# Fitting a minibinder to the strands of GldH

How does a small protein grip a surface where aromatic rings, charged side chains and backbone groups lie side by side? That is the problem posed by gliding motility lipoprotein GldH, from a Flavobacteriales bacterium. All structures and effects here come from comparing computed models of the interface, and none is measured.

Target: MRPLIPFLAWALLLLTGCSEPPVFQADVPMAAEAWNRANKPQFNFTIDDTLNKYDIFVDLRHNGDYPFSSLYLFVDLEGPGDRMARDTVECLLADPTGKWYGKGQGFIFADRYQAHVLYKLGDRFPAKGAYRITLEQAMRTEDLTGVLDVGISVMRSRP

Starting 88-residue binder: MKFGKNKKVSEEDKKKVEEVAKKYGLELEDVEVPFGDENASMVIELKDNMLFIIKDPKGNIRATFEEEVKDVKDKVKKDLEEIFLEYL

Predicted structure:
């Protein structure tokens, strides 16, 4: 009499393992719920191949006190061999009527919103090694109120 | 992914950008064209505003202000587009 439980448990583990974890994910909390222009969070990660495609997202958490519908930021990407690029990213946080696109979180925290902003879709790294992303807020406001966390996600692209 | 070096905006071109800004009642503080992979941009720092001229991967060019300036963005895009493209 052999139990079927080991096979069922193995099949359940396969189902729960359908999601692929990010290659790198991190975020930094903003002191006093404001992103000061001098605060330029840096994120270091390693890439070990040049053949796979990757997606890169900017992750933002904000509250309802954020005063604009968009957040402009620079993504500075540095790589091996003094590789550098600086892209301007427009993060659309609200529709024209002022409704937040981000999802409210938690049963008691209705005034918190998460945005997962696409930066790169299905792109290859040209070299193996260490990479750094620096996020810089590109608004004129010295202290950008209502920003709670900023971060990035680096994920293997799905076919 | 593409990488490169930023090109310094010449004093002559900075002056041209300043003249365009003045034409629309805007005060230029700085201008740069960083090397971008996905969205190349001319980054125009104004007094109390930001202006971005952005070229997307499909080649479409648009202008956007941090704080909208009524009836200006299409005109400023048209006036600055040629200068922007010289730096790409």
């Amino acid at each position: 009499m052999r139990p079927l439980i080991p096979f069922l448990a193995w099949a359940l583990l396969l189902l729960t393992g359908c999601s692929e974890p990010p290659v790198f994910q991190a975020d930094v909390p903003m002191a006093a719920e404001a992103w000061n222009r001098a605060n330029k969070p840096q994120f270091n990660f390693t890439i070990d191949d040049t053949l796979n495609k990757y997606d890169i997202f900017v992750d933002l958490r904000h509250n309802g006190d954020y005063p604009f519908s968009s957040l402009y930021l620079f993504v500075d990407l540095e790589g091996p061999g003094d590789r550098m690029a600086r892209d301007t990213v427009e993060c659309l946080l609200a529709d024209p009527t002022g409704k937040w696109y981000g999802k409210g979180q938690g049963f008691i925290f209705a005034d918190r919103y998460q945005a997962h902003v696409l930066y790169k879709l299905g792109d290859r790294f040209p070299a193996k090694g260490a990479y750094r992303i620096t996020l810089e807020q590109a608004m004129r406001t010295e202290d950008l109120t209502g920003v709670l966390d900023v971060g990035i996600s680096v994920m293997r692209s799905r076919p | 992914m593409k990488f490169g070096k930023n090109k310094k905006v010449s004093e002559e071109d900075k002056k041209k950008v300043e003249e365009v800004a003045k034409k629309y009642g805007l005060e230029l503080e700085d201008v740069e064209v960083p090397f971008g992979d996905e969205n190349a941009s001319m980054v125009i720092e104004l007094k109390d505003n930001m202006l971005f001229i952005i070229k997307d991967p499909k080649g479409n060019i648009r202008a956007t202000f941090e704080e909208e300036v009524k009836d200006v963005k299409d005109k400023v895009k048209k006036d600055l587009e040629e200068i922007f493209l010289e730096y790409l």

Each round mutates the current lead, and only improvements carry forward.

## 1. F65G

Is F65G a predicted upgrade over the starting design? No, it is a large downgrade. Binder Phe65 only grazes target Tyr72, yet without it the complex cannot be modelled reliably. Glycine may destabilize strand 5, where this position sits.

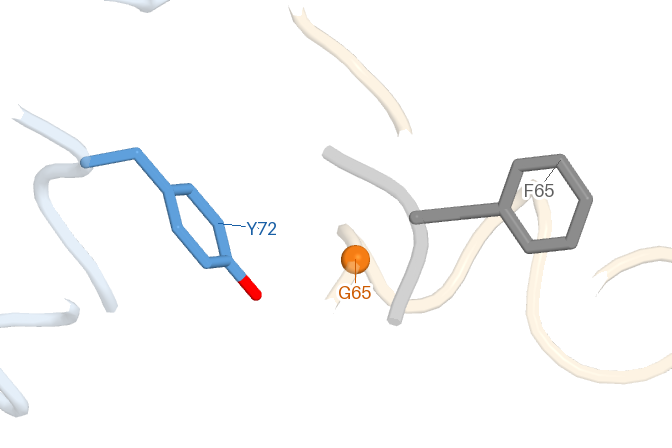
F65G beside target Tyr72, with the old side chain gray, the new orange and target residues blue. Throughout, dashed lines are the polar contacts of just the one model drawn; only those that persist from model to model count as bonds in the text.

## 2. G36S and N49L

Do G36S and N49L hurt predicted binding? Yes, badly. Binder loop residue Gly36 lightly touches target Arg86 and Asp87, while Asn49, in binder strand 4, brushes target Arg140. The variant finds no dependable placement, which such slight contacts do not explain.

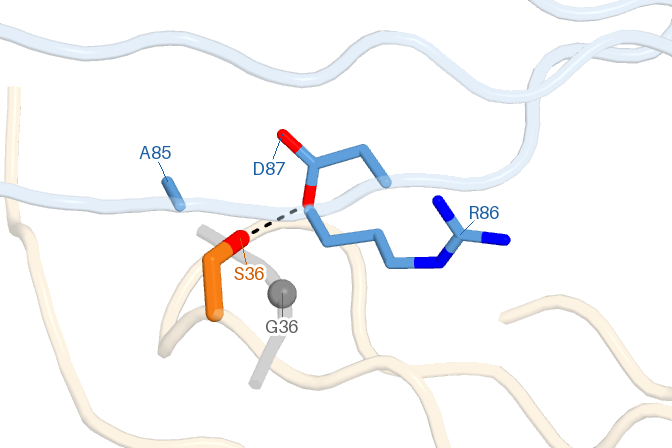
G36S near target Ala85, Arg86 and Asp87.

## 3. E38G and D48N

True or false: E38G with D48N would boost predicted affinity. False; it falls sharply. Binder Glu38 lies against target Tyr119 and forms a salt bridge with Lys120. Glycine keeps only the backbone hydrogen bond to target Asp87. The other loop mutation leaves a faint contact with target Arg140 unchanged, so losing glutamate is the likelier cause, though it is not tested alone.

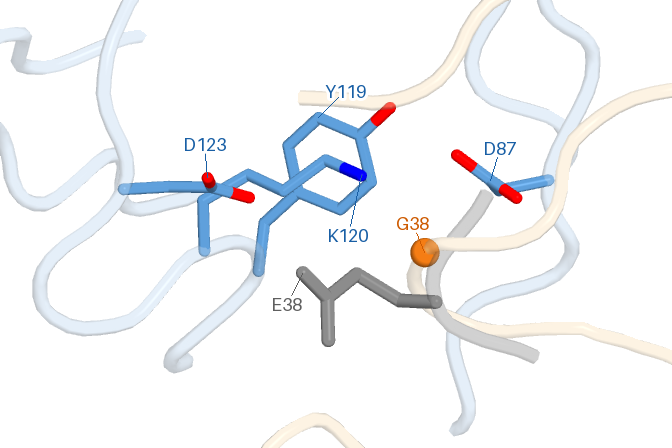
E38G with target Asp87, Tyr119, Lys120 and Asp123.

## 4. F52L

Is F52L an upgrade for modelled binding? No, it is a steep downgrade. From binder strand 4, Phe52 nestles among target Tyr72, Phe74, Thr88 and Ala138. With leucine, the binding geometry becomes uncertain, suggesting that hydrophobicity cannot substitute for the flat ring.

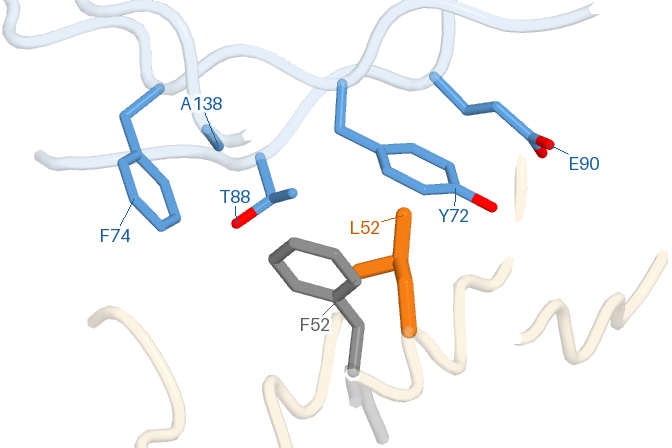
F52L among target Tyr72, Phe74, Thr88 and Ala138.

## 5. F3Q

Does F3Q hurt computed binding? Yes, severely. Binder loop residue Phe3 rests against target Leu77, Arg83, Met84, Ala85 and Pro126. No convincing complex emerges with glutamine, whose polar amide probably suits this largely nonpolar patch poorly.

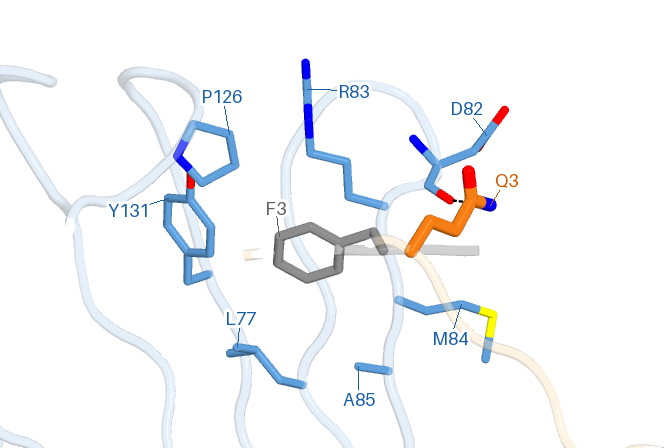
F3Q near target Leu77, Arg83, Met84, Ala85 and Pro126.

## 6. L46F and F52A

True or false: L46F with F52A would raise expected affinity. False; it drops steeply. Leu46, in binder strand 3, hydrogen-bonds through its backbone to target Arg140, but the variant has no reliable pose to compare. Removing the binder's Phe52 ring could suffice, as round 4 suggests, although L46F may contribute.

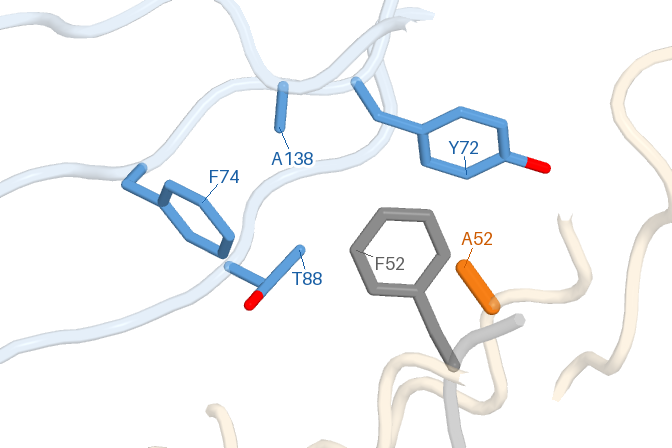
F52A with target Tyr72, Phe74, Thr88 and Ala138.

## 7. P34H and E66R

Are P34H and E66R a predicted upgrade? Yes, and the pair becomes the current lead. In binder strand 2, His34 keeps proline's contact with target Arg86, adds a hydrogen bond to it and reaches target Phe74. At binder loop position 66, arginine leaves target Arg140 for Phe68 and hydrogen-bonds to the Met139 backbone. Binder Gly36 gains a backbone bond to target Arg86, while binder Glu29 and Leu46 lose their links to target Arg140. This round alone cannot apportion credit.

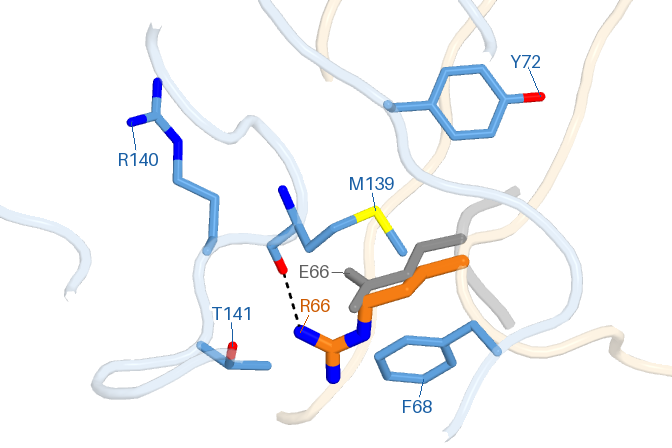
E66R near target Phe68, Met139 and Arg140.

## 8. D37I and E67V

Do the loop mutations D37I and E67V hurt modelled binding? Yes, greatly. Binder Asp37 forms a salt bridge with target Lys120, and binder Glu67 leans on target Phe68. The variant cannot be placed with confidence. Losing the charge pair is one plausible reason, but either mutation could be responsible.

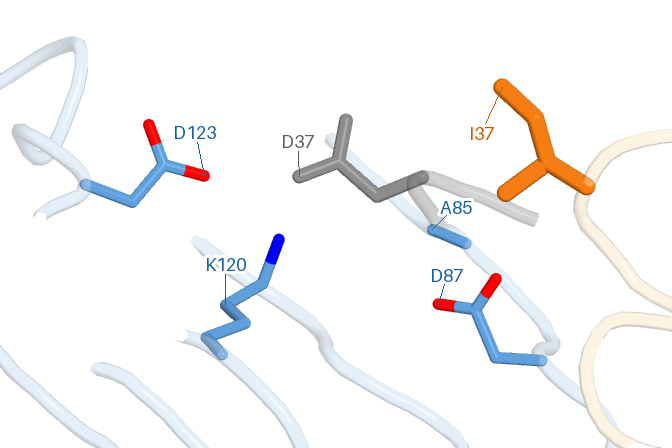
D37I, laid onto the earlier design's pose, near target Ala85, Asp87, Lys120 and Asp123.

## 9. G4K and R66N

True or false: G4K with R66N would boost computed affinity. False; it goes down. Binder loop position 4 retains its backbone bond to target Met84. Binder Asn66 loses target Phe68 and shifts its hydrogen bond to the Ala138 backbone. Elsewhere, binder Glu38 loses target Asp87 and Tyr119. These losses may outweigh the restored links to target Arg140.

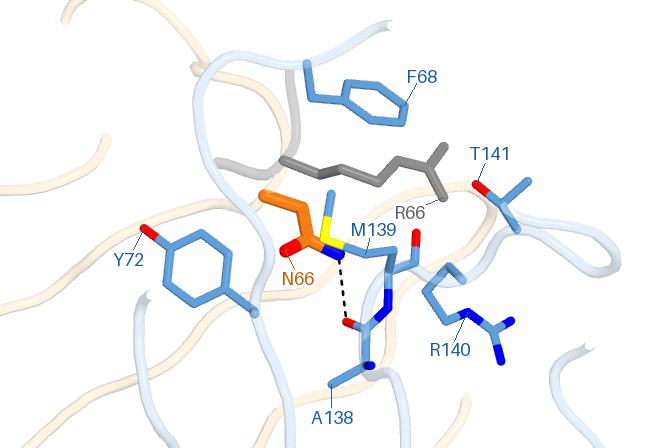
R66N near target Phe68, Ala138, Met139 and Arg140.

## 10. M1Y and D37W

Are M1Y and D37W an upgrade in predicted binding? No, they are a major downgrade. Binder Met1 sits against target Leu77, Lys120 and Phe125, and binder Asp37 pairs with that same lysine. No trustworthy pose remains. Two bulky rings may crowd this corner, and, as in round 8, the acid is gone.

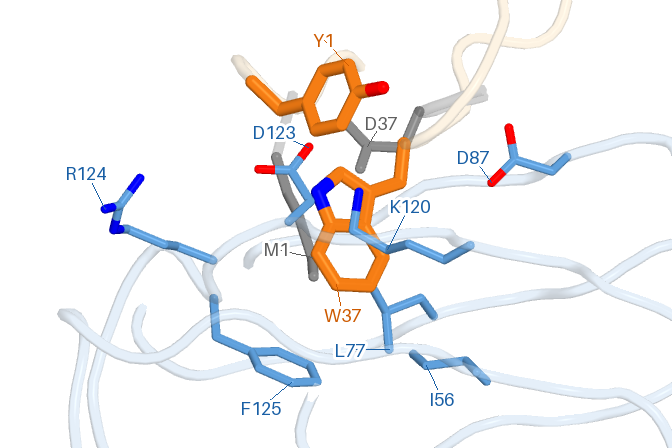
D37W and M1Y near target Leu77, Asp87, Lys120 and Phe125.

## 11. T64L

Does T64L hurt expected binding? No, it helps, and it joins the current lead. In binder strand 5, leucine trades threonine's hydrogen bond to target Tyr72 for packing against Tyr72 and Glu90. The backbone of binder Phe65 now bonds to that tyrosine, and binder Phe52 regains target Phe74 and Thr88. The tyrosine seems to gain nonpolar cover while keeping a polar partner.

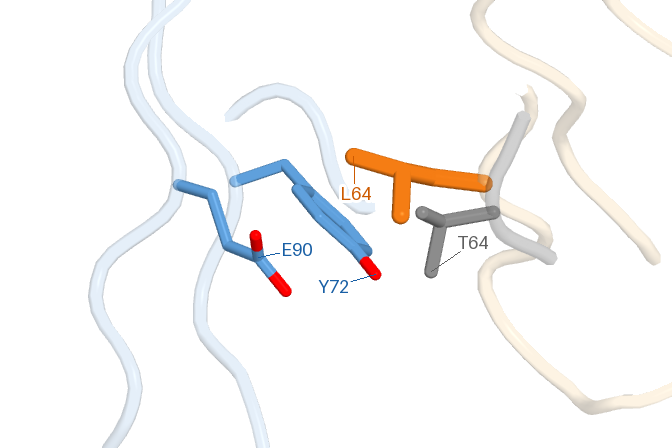
T64L beside target Tyr72 and Glu90.

## 12. N49A

True or false: N49A would increase modelled affinity. False; it falls a long way. Binder Asn49 has no consistent target contact, and alanine merely skims target Arg140. Binder Met1 and Glu67 lose contacts with target Arg124 and Phe68, respectively, but nothing local explains the result. Asparagine may support the binder's own shape, which would also fit round 2.

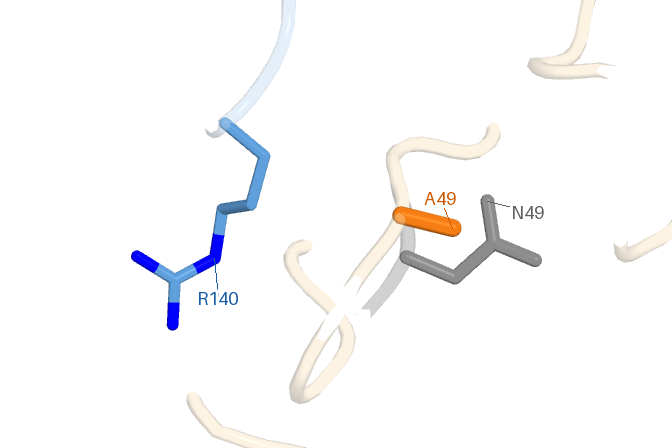
N49A near target Arg140.

## 13. P57K

Is P57K a computed upgrade over the current lead? Yes, and it carries forward. Binder Pro57 makes no lasting contact from its loop, whereas lysine forms a salt bridge with target Asp123. The positive charge may also offset repulsion between that aspartate and nearby binder acids.

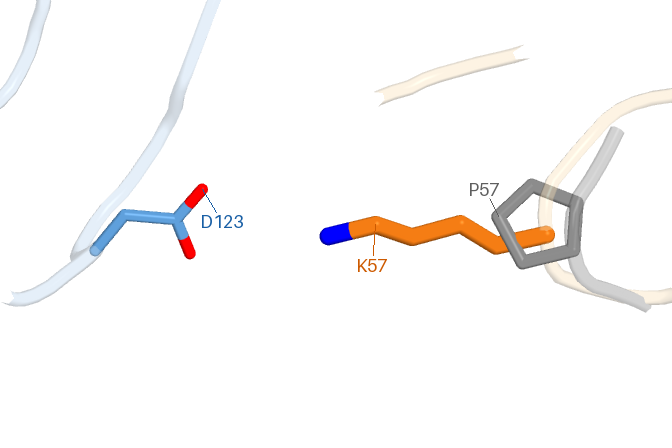
P57K beside target Asp123.

## 14. F52W

Does F52W hurt predicted binding? Yes, by a wide margin. Tryptophan keeps target Tyr72 and Thr88 but loses Phe74 and Ala138, and binder Glu45 loses its salt bridge with target Arg37. With smaller and larger replacements both faring poorly, this site appears to select for phenylalanine's shape.

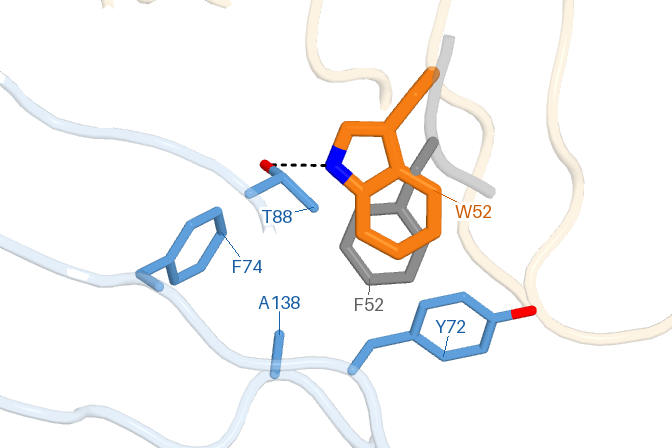
F52W among target Tyr72, Phe74, Thr88 and Ala138.

## 15. R66E

True or false: R66E would boost predicted affinity. True; it rises, and the mutation is kept. The restored glutamate holds target Phe68 and Met139, adds packing against Arg140 and bonds to its backbone. Binder Glu29 and Leu46 also reconnect with that arginine, which probably prefers an acidic neighbor. This points to P34H as the source of round 7's gain, although it is never tested alone.

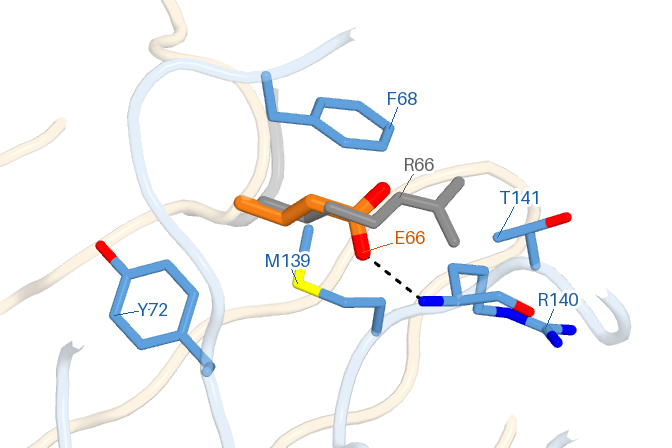
R66E near target Phe68, Met139 and Arg140.

## What GldH wants from a binder

The best design comes from round 15. It differs from the start by P34H, P57K and T64L, and is predicted to bind far better, with a confidently modelled interface.

Final binder: MKFGKNKKVSEEDKKKVEEVAKKYGLELEDVEVHFGDENASMVIELKDNMLFIIKDKKGNIRALFEEEVKDVKDKVKKDLEEIFLEYL

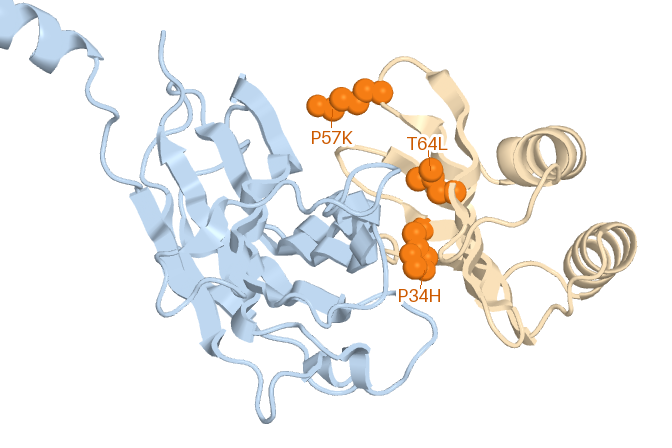
The final complex, with the target pale blue, the binder pale orange and side chains that differ from the start as orange spheres.

The predictions favor backbone hydrogen bonds from binder residues 35 to 39 to the target's Arg86 and Asp87. Around target Tyr72 and Phe74, they favor closely fitted binder side chains: phenylalanine at 52, leucine at 64 and probably histidine at 34.

Complementary charges surround this center. Binder Asp37 and Glu38 meet target Lys120, binder Lys57 meets target Asp123, and binder Glu29, Glu45 and Glu66 gather around target Arg140.

The models argue against resizing binder Phe52 and, less directly, against removing the acids at 37 and 38. They also favor keeping binder Phe3, Asn49 and Phe65. None of these three side chains is prominent in the final interface, yet each proves costly to replace in the predictions, so sparse contact does not make a position safe to mutate.